User: The target is a MoaD/ThiS family protein from a Deltaproteobacteria bacterium: MKICVKVKVFSQAIPDQVELELEEGSSIETLHSRLKERLSQEGTTPKLNFLANTGSLIILLNGMSIYSLSGWETIVREGDEVSFLPMVAGG

The starting nanobody, numbered sequentially: QVQLQESGGGLVQPGGSLRLSCAASGLTSGVNIMSWYRQAPGKERELVATTFLNEPYRQYADSVKGRFTISRDNAKNTVSLQMNSLKPEDTAVYYCNLMRVTDSLLESYWGQGTQVTVSS

Computed backbone of the complex, before any changes:
């Protein structure tokens, strides 16, 4: 079963928005990997570097930090919104 | 418009304590994240501590864990940084940052900085 999740990547002030199809029961970790795969096909190295530096990411699920949930193992559902933000502003 | 006002910096001996404060005005809806950064001479600016204004999540740099505590007063939109067991290595200009995320925009605002000097 597939679900559709809206993803916002704030590597810049105005986010890139991507819709991902994932298997039902997918985690934030799986979403992160699939997002990197999707963007690698576009050849966008700065966004890939941004996402690869996991220690400098803030990740929100529907506006809430995943560390207030189950962290990287947090399960996403149909219609969820996931945002990736820089921890270091102005990087 | 968003404005940040920092206070609490100063000169202190090693092992001492200081408490920094940052008051934010002009906040609107969205996810608001307040952080303390510091920049020592000849070094890059580094994250010290982060808190969300609307949830309990907090994060600290490894170098300050156990010594520094970030706290917030949501009624006053103020965050504080309690700095205990200060070391000369903590000497830096400390900056307050507000990061605000809305549906279509991430904004970042910086205070002017407050000097913390730890010296015998």
């Amino acid at each position: 079963m597939k679900i559709c999740v809206k993803v916002k990547v704030f590597s810049q002030a105005i986010p890139d928005q991507v819709e991902l199809e994932l298997e039902e029961g997918s985690s934030i970790e799986t979403l992160h990997s699939r997002l990197k795969e999707r963007l690698s096909q576009e050849g966008t190295t700065p966004k890939l570097n941004f996402l690869a530096n996991t220690g400098s990411l803030i990740i929100l699920l529907n506006g809430m930090s995943i560390y207030s949930l189950s962290g990287w193992e947090t399960i996403v559902r149909e219609g969820d919104e996931v945002s990736f933000l820089p921890m270091v502003a102005g990087g | 418009q968003v404005q940040l006002q920092e206070s609490g910096g100063g000169l202190v001996q090693p092992g001492g304590s200081l408490r920094l404060s940052c008051a934010a005005s002009g906040l609107t809806s969205g996810v608001n994240i307040m952080s303390w950064y510091r920049q020592a001479p000849g070094k890059e600016r580094e994250l010290v501590a982060t808190t969300f204004l609307n949830e309990p999540y907090r994060q600290y740099a490894d170098s300050v864990k156990g010594r520094f505590t970030i706290s917030r007063d949501n009624a006053k939109n103020t965050v504080s940084l309690q700095m205990n067991s200060l070391k000369p290595e903590d000497t830096a200009v400390y900056y307050c940052n507000l990061m605000r995320v809305t549906d279509s925009l991430l904004e970042s605002y910086w205070g002017q900085g407050t000097q913390v000097t730890v010296s015998s």

All structures and binding effects discussed here are predicted rather than measured.

Would valine 31 to leucine, with leucine 106 to isoleucine, help or hurt the interaction?

Expert: Hurt, the predictions say. In CDR1, Leu31 keeps target Leu60 but loses Gly63. In CDR3, Ile106 still meets target Phe10, Ala13 and Pro86 but loses Leu85. Either change in shape could loosen the fit.

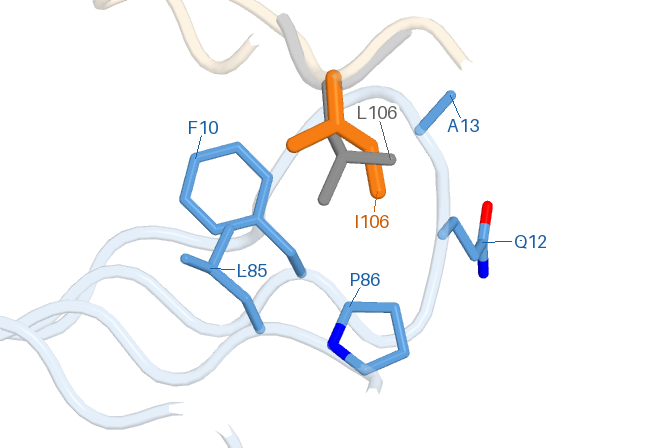
Leucine 106 to isoleucine near target Phe10 and Leu85, with the old side chain gray, the new orange and target residues blue. Each close-up shows one of several predicted models, with close polar atoms joined by dashes; some don't hold up in repeat predictions, and the text doesn't count them.

User: Briefly: leucine 106 to alanine and binding?

Expert: Predicted to impair it. The backbone hydrogen bond to target Ala13 survives, but of leucine's packing against Phe10, Ala13, Leu85 and Pro86, only Phe10 remains. A methyl group seems too small for this hydrophobic patch.

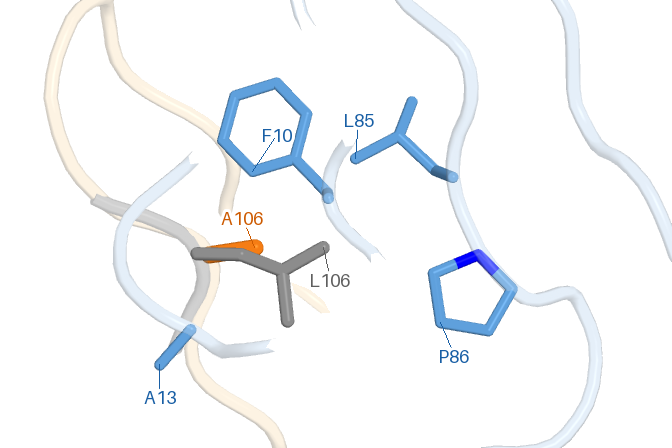
Leucine 106 to alanine near target Phe10, Ala13, Leu85 and Pro86.

User: Choose one label for leucine 106 to arginine: beneficial, detrimental, or neutral.

Expert: Detrimental, as modelled. Arginine adds hydrogen bonds to the backbone of target Phe10 and Ser11 but loses Leu85. Those bonds apparently cannot repay placing a charge on a nonpolar surface.

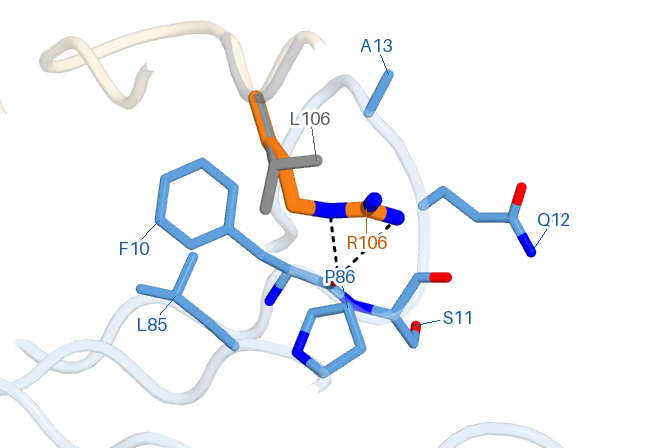
Leucine 106 to arginine near target Phe10, Ser11 and Leu85.

User: Is glutamate 55 to phenylalanine, with valine 101 to leucine, a gain or a loss?

Expert: A predicted loss. In CDR2, Phe55 still packs against target Met64 and Ser65, but cannot make glutamate's hydrogen bonds to Ser68 and the Ser65 backbone. Leu101 keeps target Phe10 and Leu85, while binder Asp103 loses its bonds to target Lys8, which binder Ser104 picks up. Either site could be responsible.

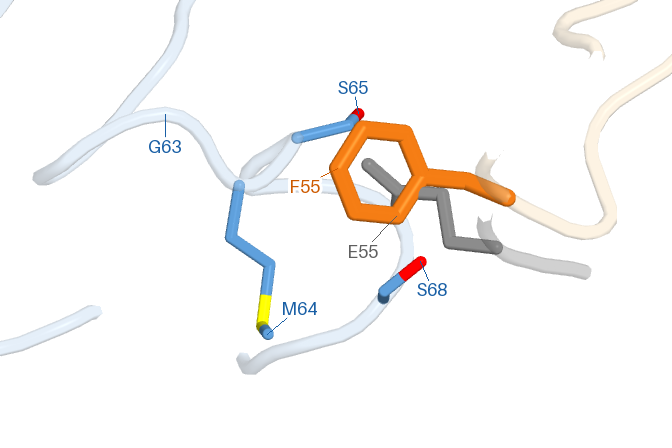
Glutamate 55 to phenylalanine near target Met64, Ser65 and Ser68.

User: Would glutamate 55 to arginine, with leucine 106 to isoleucine, help or hurt?

Expert: Hurt badly, by prediction. The mutant cannot be placed reliably on the target, so there are no contacts to explain the result or to apportion it between the mutations.

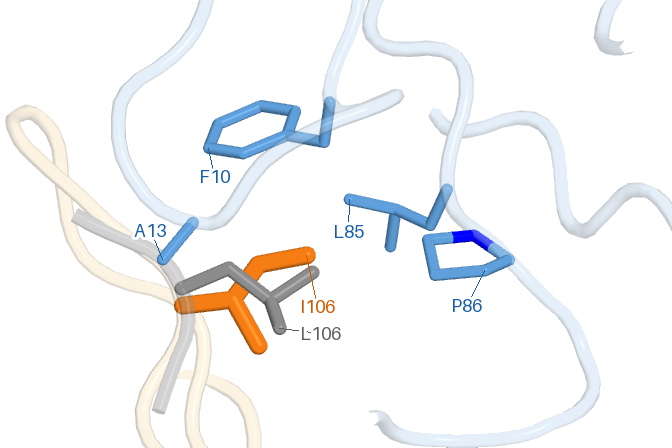
Leucine 106 to isoleucine with target Phe10, Ala13, Leu85 and Pro86.

User: Briefly: glutamate 55 to aspartate, plus methionine 99 to leucine?

Expert: Little predicted effect, so the parent sequence stays. The shorter Asp55 gives up packing on target Met64 and Ser65 but keeps both hydrogen bonds. Met99 lay against target Leu85 and Pro86, whereas Leu99 only grazes Ile58 and Pro86. That packing appears dispensable.

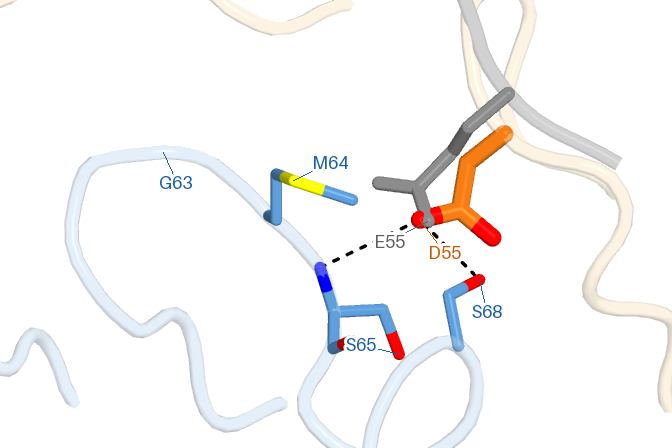
Glutamate 55 to aspartate near target Met64, Ser65 and Ser68.

User: Which label fits serine 29 to phenylalanine, with glutamate 55 to aspartate: beneficial, detrimental, or neutral?

Expert: Neutral in the models, and neither is kept. Binder position 29 makes no lasting target contact either way. Asp55 again bonds to target Ser65 and Ser68, suggesting that hydrogen bonding matters more here than packing.

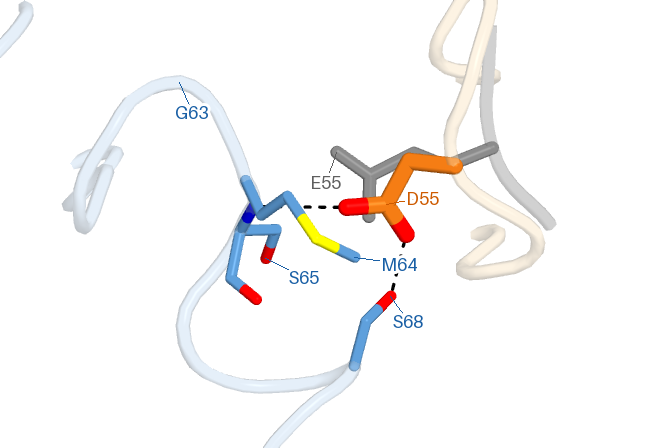
Glutamate 55 to aspartate beside target Ser65 and Ser68.

User: Is valine 31 to threonine, with methionine 99 to arginine, a gain or a loss?

Expert: A predicted gain, and this becomes the parent sequence. Threonine, shaped like valine, keeps target Leu60 and adds a hydrogen bond to the Gly63 backbone. Arg99 trades packing on target Leu85 and Pro86 for backbone hydrogen bonds to Pro86 and Met87, plus contact with Ala89. Both plausibly satisfy exposed backbone groups, though their contributions cannot be separated. The gain comes despite binder Asp103 losing its salt bridge to target Lys8.

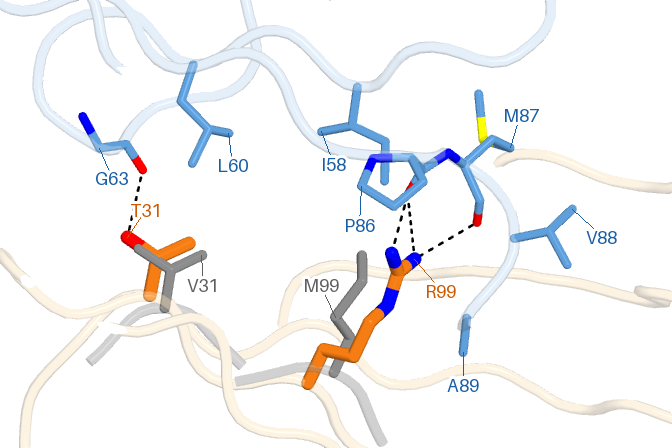
Methionine 99 to arginine and valine 31 to threonine near target Leu60, Gly63, Pro86 and Met87.

User: Would glutamate 55 to glutamine help or hurt?

Expert: Help, as computed, so it joins the parent sequence. Gln55 keeps target Met64 and the Ser65 backbone bond, and exchanges the Ser68 bond for one to the Gly63 backbone. An amide can donate hydrogen bonds as well as accept them, which probably suits this loop better than a carboxylate does.

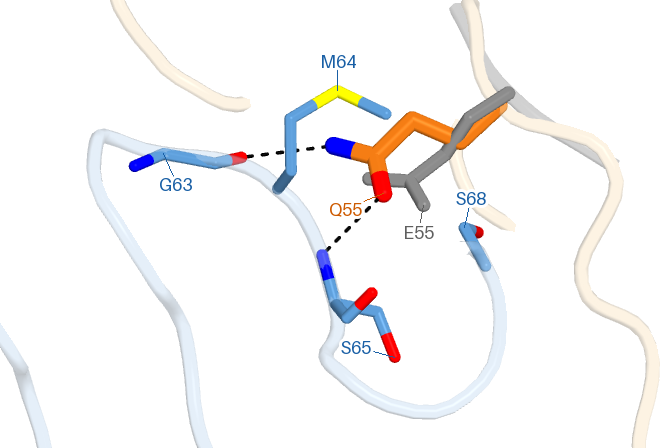
Glutamate 55 to glutamine near target Gly63, Met64 and Ser65.

User: Briefly: glutamine 55 to arginine, plus glutamine 59 to proline?

Expert: Predicted to impair binding severely. Arg55 leaves target Gly63, Met64 and Ser65 for Ser68, and Pro59 loses glutamine's contact with target Met87. Arginine may be too long for the loop, and proline may distort CDR2.

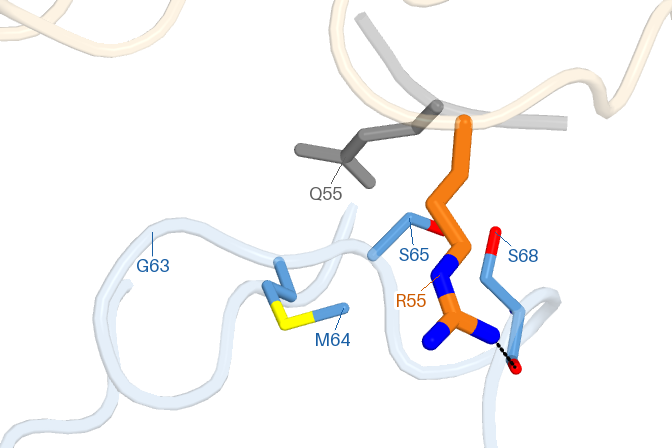
Glutamine 55 to arginine near target Gly63, Ser65 and Ser68.

User: Choose a label for tyrosine 57 to asparagine, with leucine 106 to tyrosine.

Expert: Strongly detrimental, by prediction. Asn57 swaps packing against target Tyr67 for a hydrogen bond to Ser68. Tyr106 reaches target Phe10, Leu85 and Pro86 but loses Ala13, including the backbone bond. Its bulk may displace CDR3, though the missing ring at 57 could matter too.

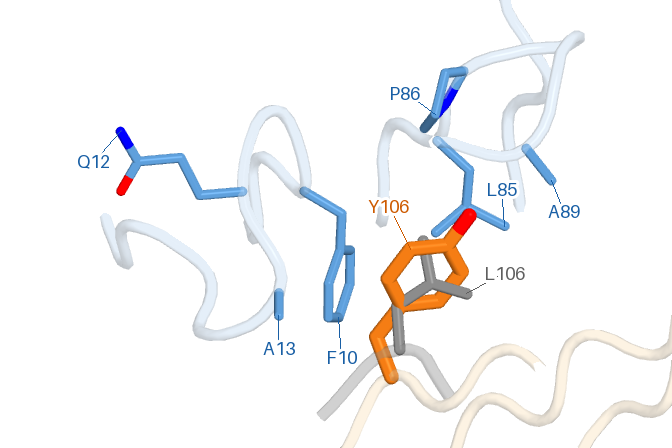
Leucine 106 to tyrosine near target Phe10, Ala13 and Leu85.

User: Is leucine 105 to phenylalanine a gain or a loss?

Expert: Seemingly neither; the models call it a wash, and leucine stays. The ring keeps target Ala13 and adds Ile14, so extra packing at this spot appears to be worth little.

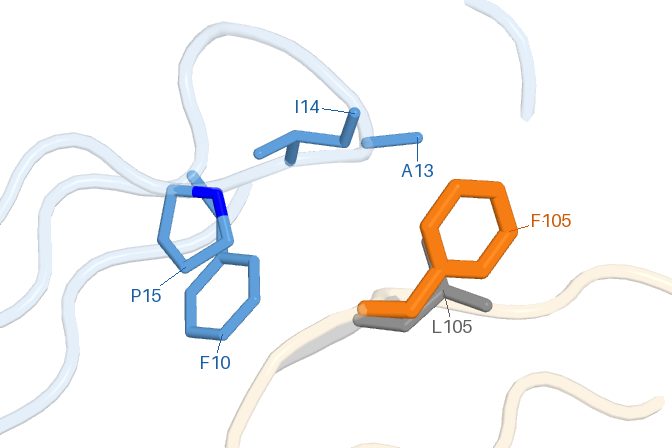
Leucine 105 to phenylalanine near target Ala13 and Ile14.

User: Would serine 104 to threonine, with leucine 106 to alanine, help or hurt?

Expert: Hurt, the models indicate. Either residue at 104 merely brushes the target. Ala106 loses packing on target Ala13 and Leu85, and binder Val101 loses target Leu60. Since alanine also fares worse alone, it is the likelier cause.

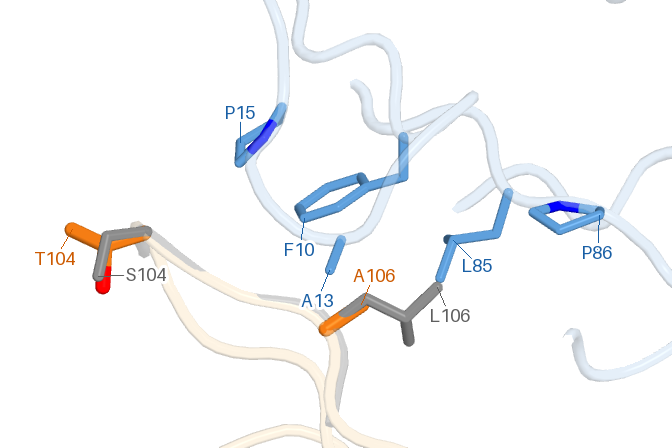
Leucine 106 to alanine and serine 104 to threonine near target Phe10, Ala13 and Leu85.

User: Briefly: arginine 58 to glutamate, plus leucine 105 to arginine?

Expert: Predicted to improve binding, and both enter the parent sequence. Arg58 had no stable contact, and Glu58 only skims target Tyr67. Arg105 exchanges packing on target Ala13 for glancing contact with Phe10, Ala13 and Pro15. Binder Ile33 and Phe52 gain target Ile58, hinting at a shift in seating, but the mutated residues' own contacts do not explain the improvement.

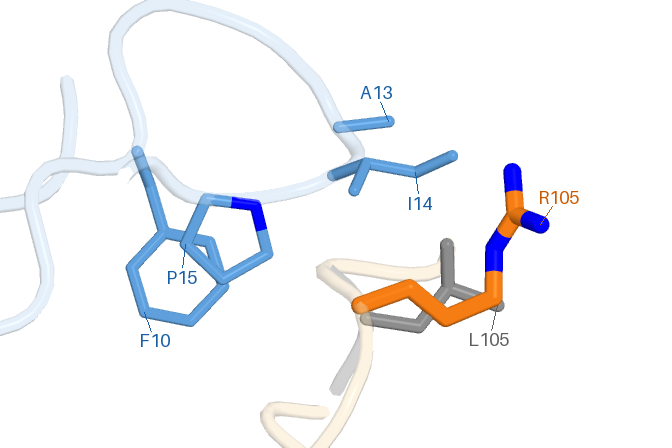
Leucine 105 to arginine near target Phe10, Ala13 and Pro15.

User: Which label fits tyrosine 57 to glutamate?

Expert: Detrimental, as predicted. Glu57 still touches target Tyr67 and adds a hydrogen bond to Ser65, but binder Ile33 loses target Ile58. An aromatic ring probably partners Tyr67 better than a polar side chain, consistent with the asparagine mutant.

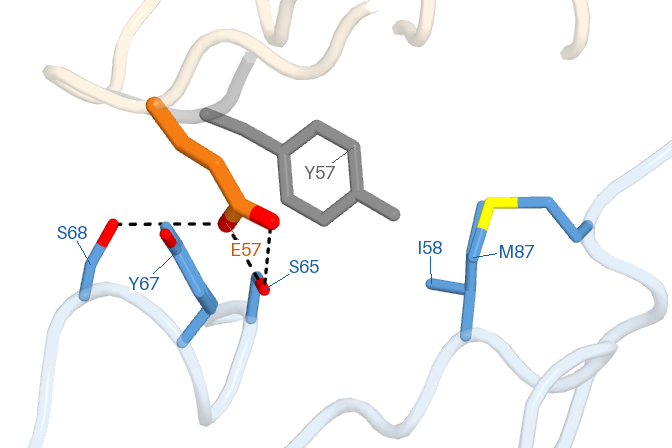
Tyrosine 57 to glutamate near target Ser65 and Tyr67.

User: Is phenylalanine 52 to valine, with aspartate 103 to phenylalanine, a gain or a loss?

Expert: A predicted loss. Phe52 covers target Ile58, Leu60 and Ser65, and the smaller valine holds none of them. Phe103 keeps the backbone bond to target Lys8 and removes a negative charge near Glu81, but forfeits the Lys8 salt bridge, which the parent sequence has regained. Either loss could count.

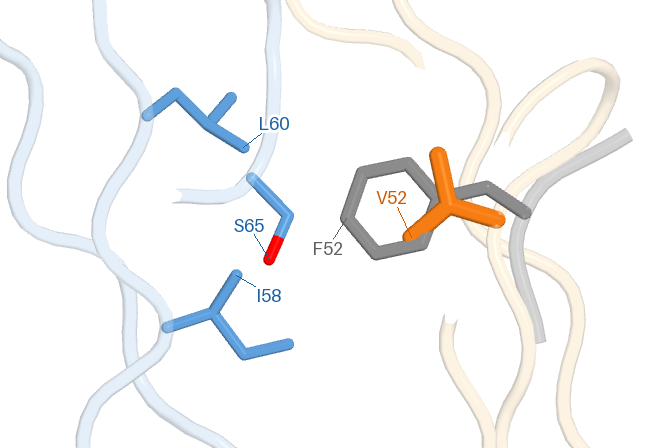
Phenylalanine 52 to valine near target Ile58, Leu60 and Ser65.

User: Which design comes out best, and what does this target want?

Expert: The best carries Thr31, Gln55, Glu58, Arg99 and Arg105, and is predicted to bind far better than the start, with a confidently modelled interface: QVQLQESGGGLVQPGGSLRLSCAASGLTSGTNIMSWYRQAPGKERELVATTFLNQPYEQYADSVKGRFTISRDNAKNTVSLQMNSLKPEDTAVYYCNLRRVTDSRLESYWGQGTQVTVSS

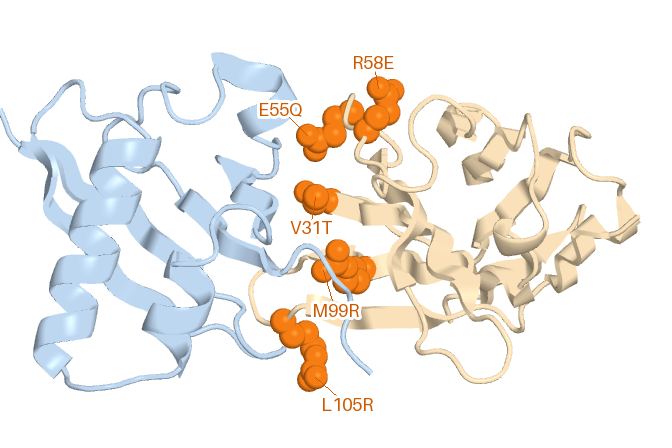
The final complex, target pale blue and binder pale orange, with changed side chains as orange spheres.

The predictions favor hydrophobic side chains on the target's nonpolar surface: binder Leu106 against Phe10, Leu85 and Pro86, Val101 beside it, Ile33 and Phe52 over Ile58, and Tyr57 against Tyr67. Around these they favor hydrogen bonds to target backbone, from Gln55 to Gly63 and Ser65, Thr31 to Gly63, and Arg99 to Pro86 and Met87, the latter two supported only as a pair. Binder Asp103 pairs with target Lys8, framework Tyr37 and Trp110 meet target Ala89, and position 105 tolerates varied chemistry.

They disfavor shrinking or charging Leu106 and putting glutamate at 57. From double mutants alone, they also caution against isoleucine or tyrosine at 106, arginine or phenylalanine at 55, proline at 59 and a small residue at 52.